Designing a minibinder against a RimI-like acetylase

A histidine projects from a helix at this site, flanked by small side chains, beside a loop that carries prolines and charged residues. It belongs to the target, a ribosomal protein S18 acetylase RimI-like enzyme from Actinomycetes.

Target sequence: MAIIRPARPSDAEELSTVEHAAYANYVDHAGVRPEPMTEDFSPLIGDERVWVAEHEGAVMGLLVLTTRPDHLLLDSIAVSPDAQGMGIGRRLLEFVEEHARAHGLGEVRLYTDEAMTSNIDYYLRRGFVETRRAVDQGRRRVFFTKHLG

Starting minibinder, 93 residues: GFKLKKLKMELFGQEVVVEDPELVSERETEDGKVVTLKAEYKNPKTGDEFWIILRIKVSEDEKKYKVKVYAYRVDPKTNYITGFQAVSLKIER

Predicted starting complex, target first:
Amino acid sequence: MAIIRPARPSDAEELSTVEHAAYANYVDHAGVRPEPMTEDFSPLIGDERVWVAEHEGAVMGLLVLTTRPDHLLLDSIAVSPDAQGMGIGRRLLEFVEEHARAHGLGEVRLYTDEAMTSNIDYYLRRGFVETRRAVDQGRRRVFFTKHLG
Amino acid sequence: GFKLKKLKMELFGQEVVVEDPELVSERETEDGKVVTLKAEYKNPKTGDEFWIILRIKVSEDEKKYKVKVYAYRVDPKTNYITGFQAVSLKIER
């Protein structure tokens, strides 16, 4: 059973490895070169924006969150390829919703690259609704909101 | 800015040479600095293409370098990522 906890400064390198490895696993992301996704987890960890899914001492997944006045922004979610079939992604999203409610926020927002069709399907199944599509920083992005009851 | 002229390494069982990688970022830290570089490499013998991100921790005295390499093997026809490898290197001057 994976534990979700705040990230520690000592997690920073492992988090970077997991994020890069998870990117390599998105085959429908083909044709988009890896950019430095999170340049440095350390300032985000210091701002208490990073959460870790840990199983038996290993980082299996991560979240980067931003609290806004009226919603929780899910900046990043990544699951280690080594954690496939363990339900880590679902556990992380459940945590995001719990975290939003604990902060009195009525919705969770995120965006993903339009080319990430498996991500789009996944968020729709998880009760997110598409709110818009736009070009943002040269990338075609799909924006989602989930209203929390 | 930080410059790395040449770095040789083994990735996916092939010798890979990174020359004049592009600077992405450079940040001062309590213990020195952290530099992120990116590069591409195409093996002329195999035709394999690699997209490479280097994260380098530089010690305060600038004599020790810890290099973390994130490498993506790419099918050049499709640009699909066909492999991933992370390696660590240490360099002293």
């Amino acid at each position: 059973m994976a534990i979700i906890r705040p990230a520690r400064p000592s997690d920073a390198e492992e988090l970077s490895t997991v994020e890069h490895a998870a990117y390599a696993n998105y085959v429908d992301h083909a044709g988009v070169r890896p950019e430095p996704m999170t340049e440095d987890f350390s300032p985000l960890i210091g701002d208490e924006r990073v959460w870790v899914a840990e199983h038996e001492g290993a980082v299996m997944g991560l979240l980067v969150l931003t609290t806004r006045p009226d919603h929780l922004l899910l900046d990043s979610i990544a699951v280690s390829p080594d954690a496939q079939g363990m339900g880590i992604g679902r556990r992380l999203l459940e945590f995001v919703e719990e975290h939003a409610r604990a902060h009195g926020l009525g919705e969770v927002r995120l965006y993903t690259d339009e080319a990430m069709t498996s991500n789009i399907d996944y968020y729709l199944r998880r009760g997110f609704v598409e709110t818009r599509r736009a070009v943002d920083q040269g990338r075609r992005r799909v924006f989602f909101t989930k209203h929390l009851g | 800015g930080f410059k790395l002229k040449k770095l040789k390494m083994e990735l996916f069982g092939q010798e890979v040479v990174v020359e004049d990688p592009e600077l992405v970022s450079e940040r001062e830290t309590e213990d020195g600095k952290v530099v992120t570089l990116k590069a591409e490499y195409k093996n002329p013998k195999t035709g394999d293409e690699f997209w490479i991100i280097l994260r380098i921790k530089v010690s305060e005295d600038e004599k020790k370098y810890k290099v973390k390499v994130y490498a993506y093997r790419v099918d050049p026809k499709t640009n699909y990522i066909t492999g991933f490898q992370a390696v660590s290197l240490k360099i002293e001057r």

All structures and binding effects here came from computation, not measurement.

That histidine, H20, was covered by the binder's Y70, Y72 and F84. Along the target's loop, binder W51 lay against V32, R33 and P34, and binder V24 and T36 met target P36. Salt bridges joined binder E40 and E49 to target R33, binder K38 to target E35, and binder R27 to target D40. Each variant was made from the best design so far and compared with it.

Carrying Y70Q, the modelled complex appeared less stable than the starting one. The tyrosine had reached from its strand to rest on target S16, T17 and H20, whereas the glutamine variant could not be placed reliably. A flexible amide probably replaced that broad ring surface poorly, and the mutation was dropped.

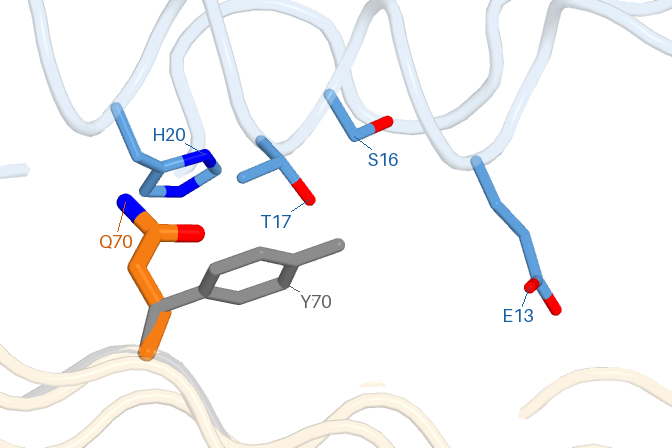
Y70Q overlaid on the earlier pose, with the old side chain gray, the new one orange and target E13, S16, T17 and H20 blue. The close-ups each come from a single predicted structure, whose polar contacts are dashed; a bond that most other predictions lack is treated as absent in the text.

Y70N+Y72V was predicted to strongly disfavor complex formation. Binder Y72, on the same strand as Y70, had hydrogen-bonded to the backbone of target H20 and lain against H20, Y23, A24 and P34, spanning helix and loop. With both rings gone, no trustworthy binding mode emerged. The pair was discarded, with neither mutation's share of the loss established.

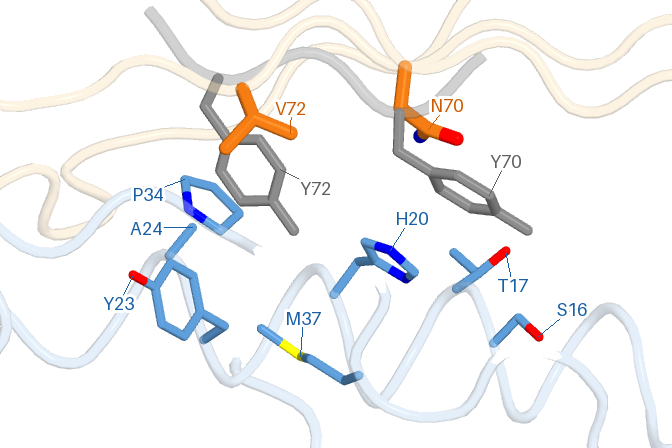
Y70N+Y72V overlaid on the earlier pose, near target S16, T17, H20, Y23, A24 and P34.

Where K38R+E49D was made, the binder's predicted affinity was roughly preserved. Both strand positions lost their salt bridges: binder R38 left target E35 to lie against the like-charged R33, and the shorter binder D49 made no lasting contact. Those bridges may have been worth little, as is common for ion pairs exposed to water. The starting design stayed.

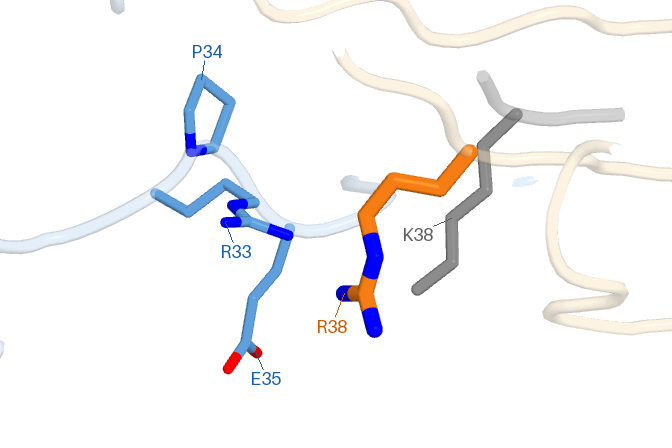
K38R beside target R33, P34 and E35.

For the Y70R variant, the interface was predicted to bind far worse. The tyrosine's fit against target S16, T17 and H20 gave way to an uncertain placement, so Y70 was kept. Arginine has length and a flat tip, but like glutamine it apparently could not stand in for an aromatic ring.

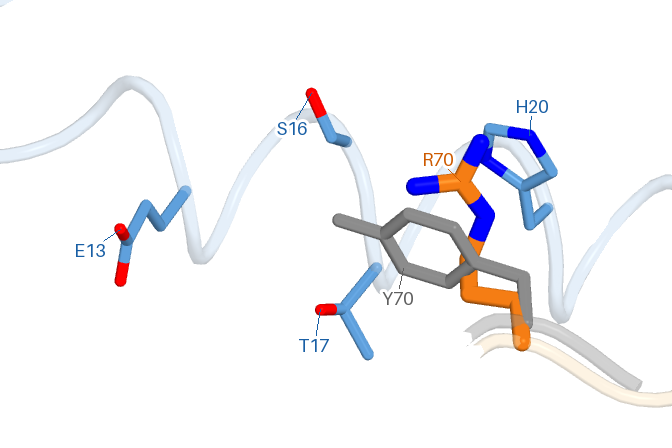
Y70R overlaid on the earlier pose, with target E13, S16, T17 and H20.

Incorporating R55M boosted the computed affinity. From its strand, the arginine had hydrogen-bonded to target S16 and the backbone of E39; methionine simply leaned on E39. Elsewhere, binder Y70 gained hydrogen bonds to the side chain and backbone of target T17, while binder E49 lost its bridge to target R33. An uncharged side chain may have been cheaper to bury here. R55M was carried forward.

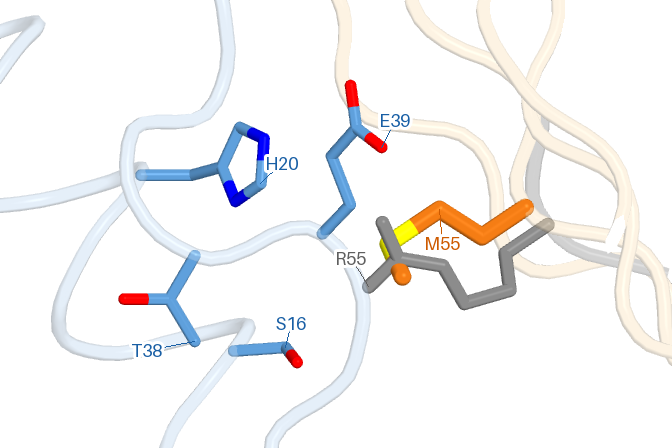
R55M among target S16, H20, T38 and E39.

Within the binder, the Y70N+F84I change greatly decreased predicted affinity. It removed the tyrosine now bonded to target T17 and, on the next strand, the phenylalanine covering target H20, A21 and A24. The variant had no dependable docking and was rejected. Earlier losses at position 70 made Y70N a suspect, but the effect of F84I could not be separated.

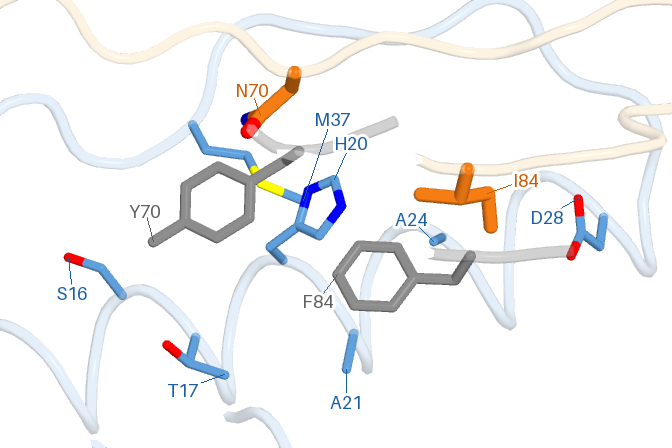
Y70N+F84I facing target S16, T17, H20, A21 and A24.

Carrying R27K+Y70S, the modelled complex appeared far less stable than the best design so far. Binder R27, a strand residue, had paired with target D40 and touched P43, while binder Y70 had covered the helix. The new contacts could not be read with confidence. Lysine kept the charge and serine a hydroxyl, but together these did not suffice, and neither was retained.

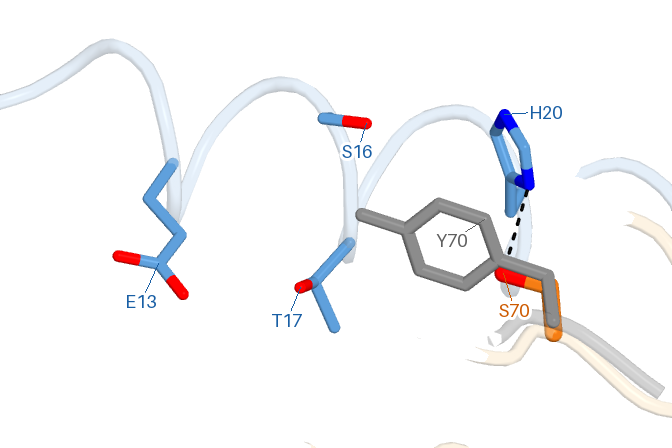
Y70S with target E13, S16, T17 and H20.

F84D was expected to disfavor complex formation heavily and was set aside. The phenyl ring had lain over target H20, A21 and A24, and no convincing arrangement was found for the aspartate variant. Alanine methyl groups offer a carboxylate nothing in exchange for its water, which plausibly contributed.

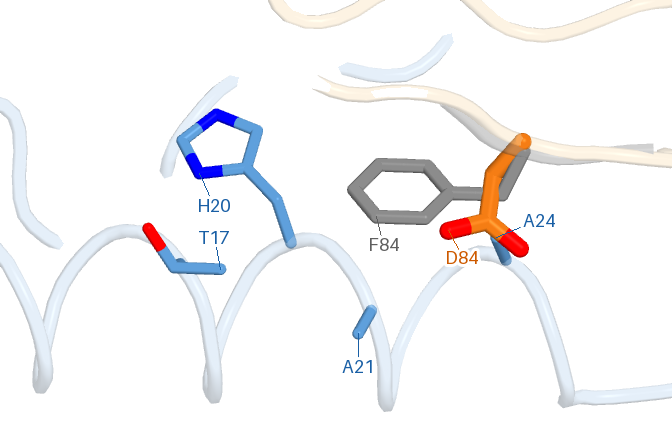
F84D overlaid on the earlier pose, with target T17, H20, A21 and A24.

Where M55K+Y70T was made, predicted affinity fell steeply. The methionine against target E39 and the ring against target S16, T17 and H20 were both replaced, leaving the binder's position unresolved. Losing Y70 could have been enough, although returning a positive charge to position 55 may have added to the cost. Both mutations were dropped.

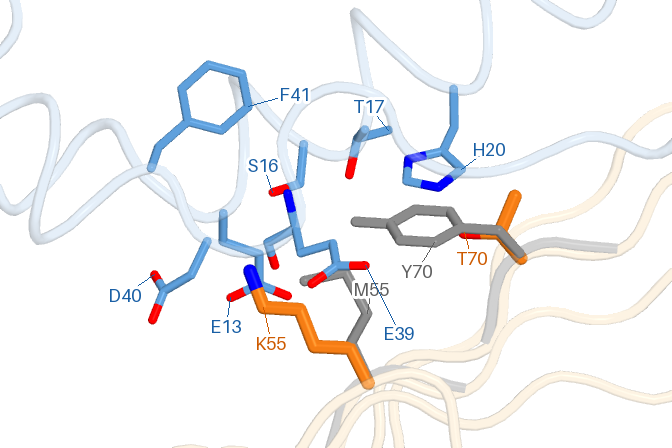
M55K+Y70T overlaid on the earlier pose, near target S16, T17, H20 and E39.

For the R27H+M55N variant, the modelled interface bound about as well as the best design so far, which stayed in place. Binder H27 gave up the arginine's contacts with target D40 and P43, and both new side chains only grazed target E39. Binder Y70 also lost its hydrogen bonds to target T17. The contacts did not explain why these losses cost so little.

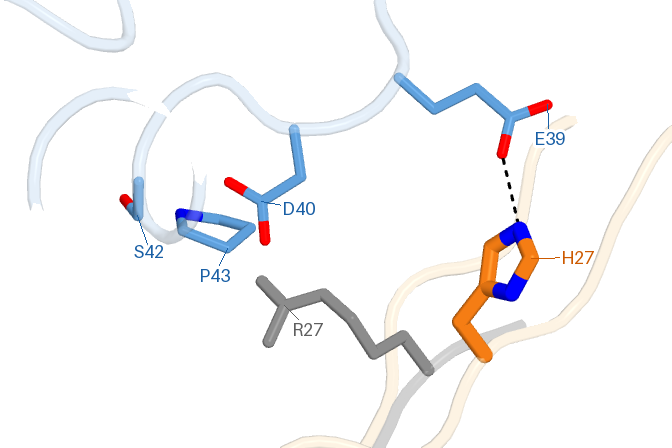
R27H near target E39, D40, S42 and P43.

Incorporating T78S did not appreciably alter predicted affinity. This loop threonine had only brushed target A30 and G31; serine still brushed A30, and binder I81 picked up contact with target H29. The missing methyl group seemed to matter little at the fringe of the interface, and the mutation was not adopted.

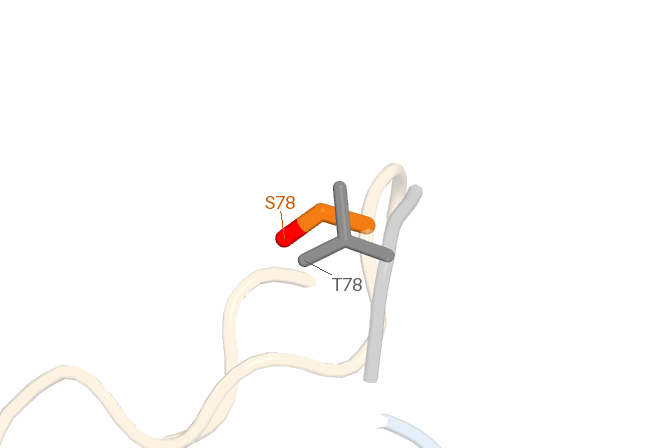
T78S, with no target residue near enough to draw.

Within the binder, the R27T change sharply decreased computed affinity, so R27 stayed. Arginine had reached target D40 and P43, whereas the threonine variant could not be docked with any certainty. The lost salt bridge was an incomplete explanation, since histidine had also given it up, alongside M55N, without a net penalty.

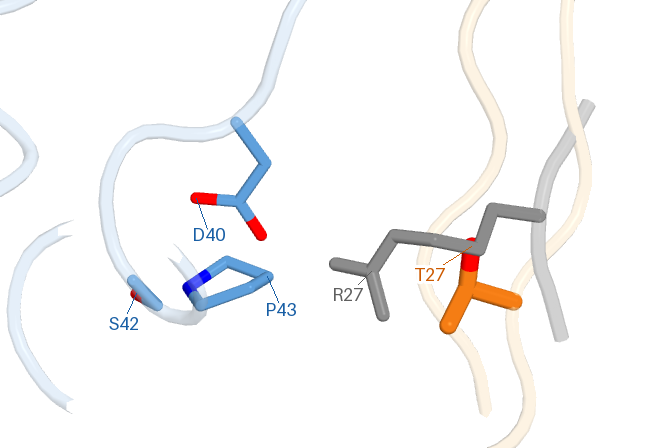
R27T with target D40, S42 and P43.

Carrying Y80R, the modelled complex appeared more stable than the best design so far. The loop tyrosine had rested on target A30; arginine instead hydrogen-bonded to the backbone of target V27. Binder I53 gained contact with target P34, while binder R27 left target P43 and binder Y70 lost its bond to the target's T17 side chain. A long hydrogen-bond donor may have suited the accessible backbone here, and Y80R was carried forward.

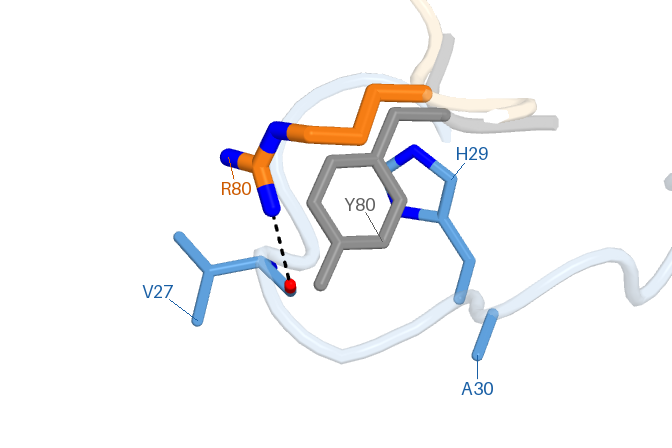
Y80R beside target V27, H29 and A30.

F84Y was predicted to disfavor complex formation by a wide margin. Phenylalanine had by now been touching target H20 and A21, and tyrosine reached A24 as well, but the binder shifted. Its I53 moved from target P34 to H20, its V24 and R27 found target T38 and S42, and its T36 and S25 lost target P36 and E39, respectively. Perhaps the added hydroxyl did not fit against the helix in the original orientation. F84 was kept.

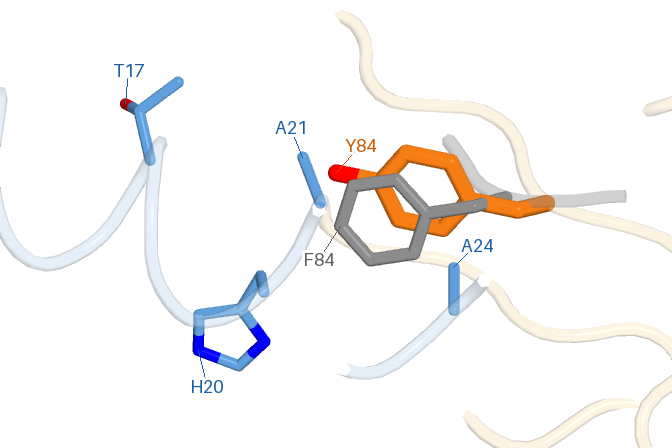
F84Y against target T17, H20, A21 and A24.

Where M55Y+R80K was made, predicted affinity climbed. Methionine had touched only target E39, whereas tyrosine lay against target H20, P36 and E39 and hydrogen-bonded to H20 and the backbone of M37. Binder K80 lost the bond to target V27 and merely skimmed H29 and A30. Binder K38, W51 and N79 gained packing along the target's loop, while binder S25, R27 and K68 lost contacts with target E39, D40 and E13, respectively. A ring linking helix and loop seemed the likelier source of the gain, but neither mutation was tested alone. Both were carried forward.

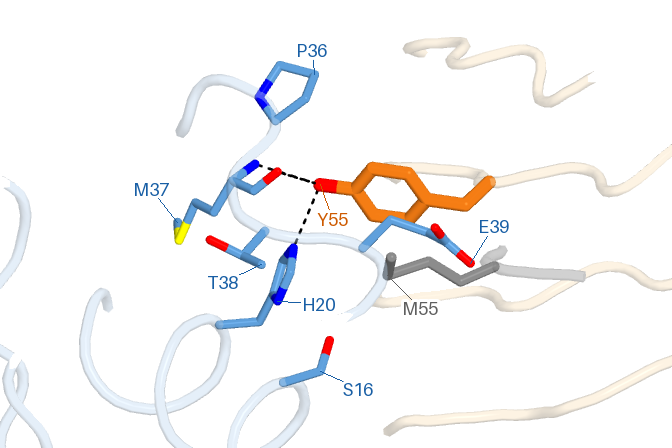
M55Y among target S16, H20, P36, M37, T38 and E39.

For the I52M variant, the interface was predicted to bind better, and the mutation was kept. Neither isoleucine nor methionine made a persistent contact with the target, so the contacts did not explain the gain. Lying between binder W51 and I53 on a strand, this side chain probably pointed away from the target and may have adjusted the binder's own packing.

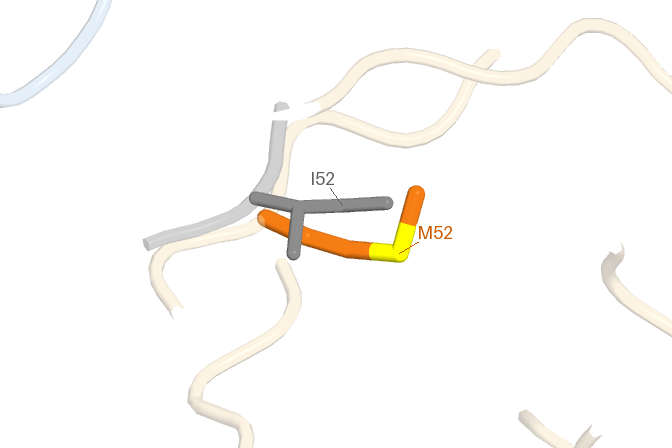
I52M, with no target residue within drawing distance.

That variant was the best overall, differing from the start by I52M+R55Y+Y80K. It was predicted to bind far better than the starting design, and its interface was modelled with confidence.

Final sequence: GFKLKKLKMELFGQEVVVEDPELVSERETEDGKVVTLKAEYKNPKTGDEFWMILYIKVSEDEKKYKVKVYAYRVDPKTNKITGFQAVSLKIER

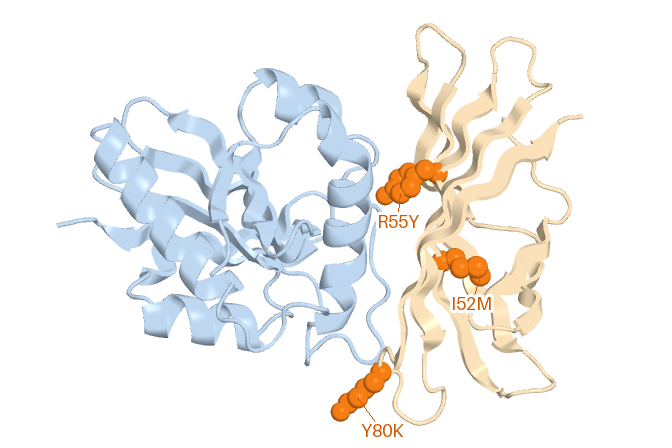
The whole final complex, with the target pale blue, the binder pale orange and side chains that differ from the start as orange spheres.

Taken together, the predictions favored a binder that surrounded target H20 with aromatic rings. They preferred tyrosine at 70 against target S16 and T17, and phenylalanine at 84 against target A21. Binder Y55 and Y72 linked the target's helix to its loop, although each was tested only in a paired change. At 55, uncharged methionine also did better than arginine. Along the target's loop, the best design laid W51, I53, V24 and T36 over the stretch from G31 to P36, with a backbone hydrogen bond from binder N79 to target G31.

Around that core, binder R27, K38 and K68 ended up paired with target E39, E35 and E13, and binder E40 and E49 with target R33, though some salt bridges seemed dispensable. The predictions also favored methionine at binder position 52 and arginine over tyrosine at 80, where lysine was accepted alongside Y55. They argued against non-aromatic polar residues at 70, a negative charge or an added hydroxyl at 84, and threonine at 27.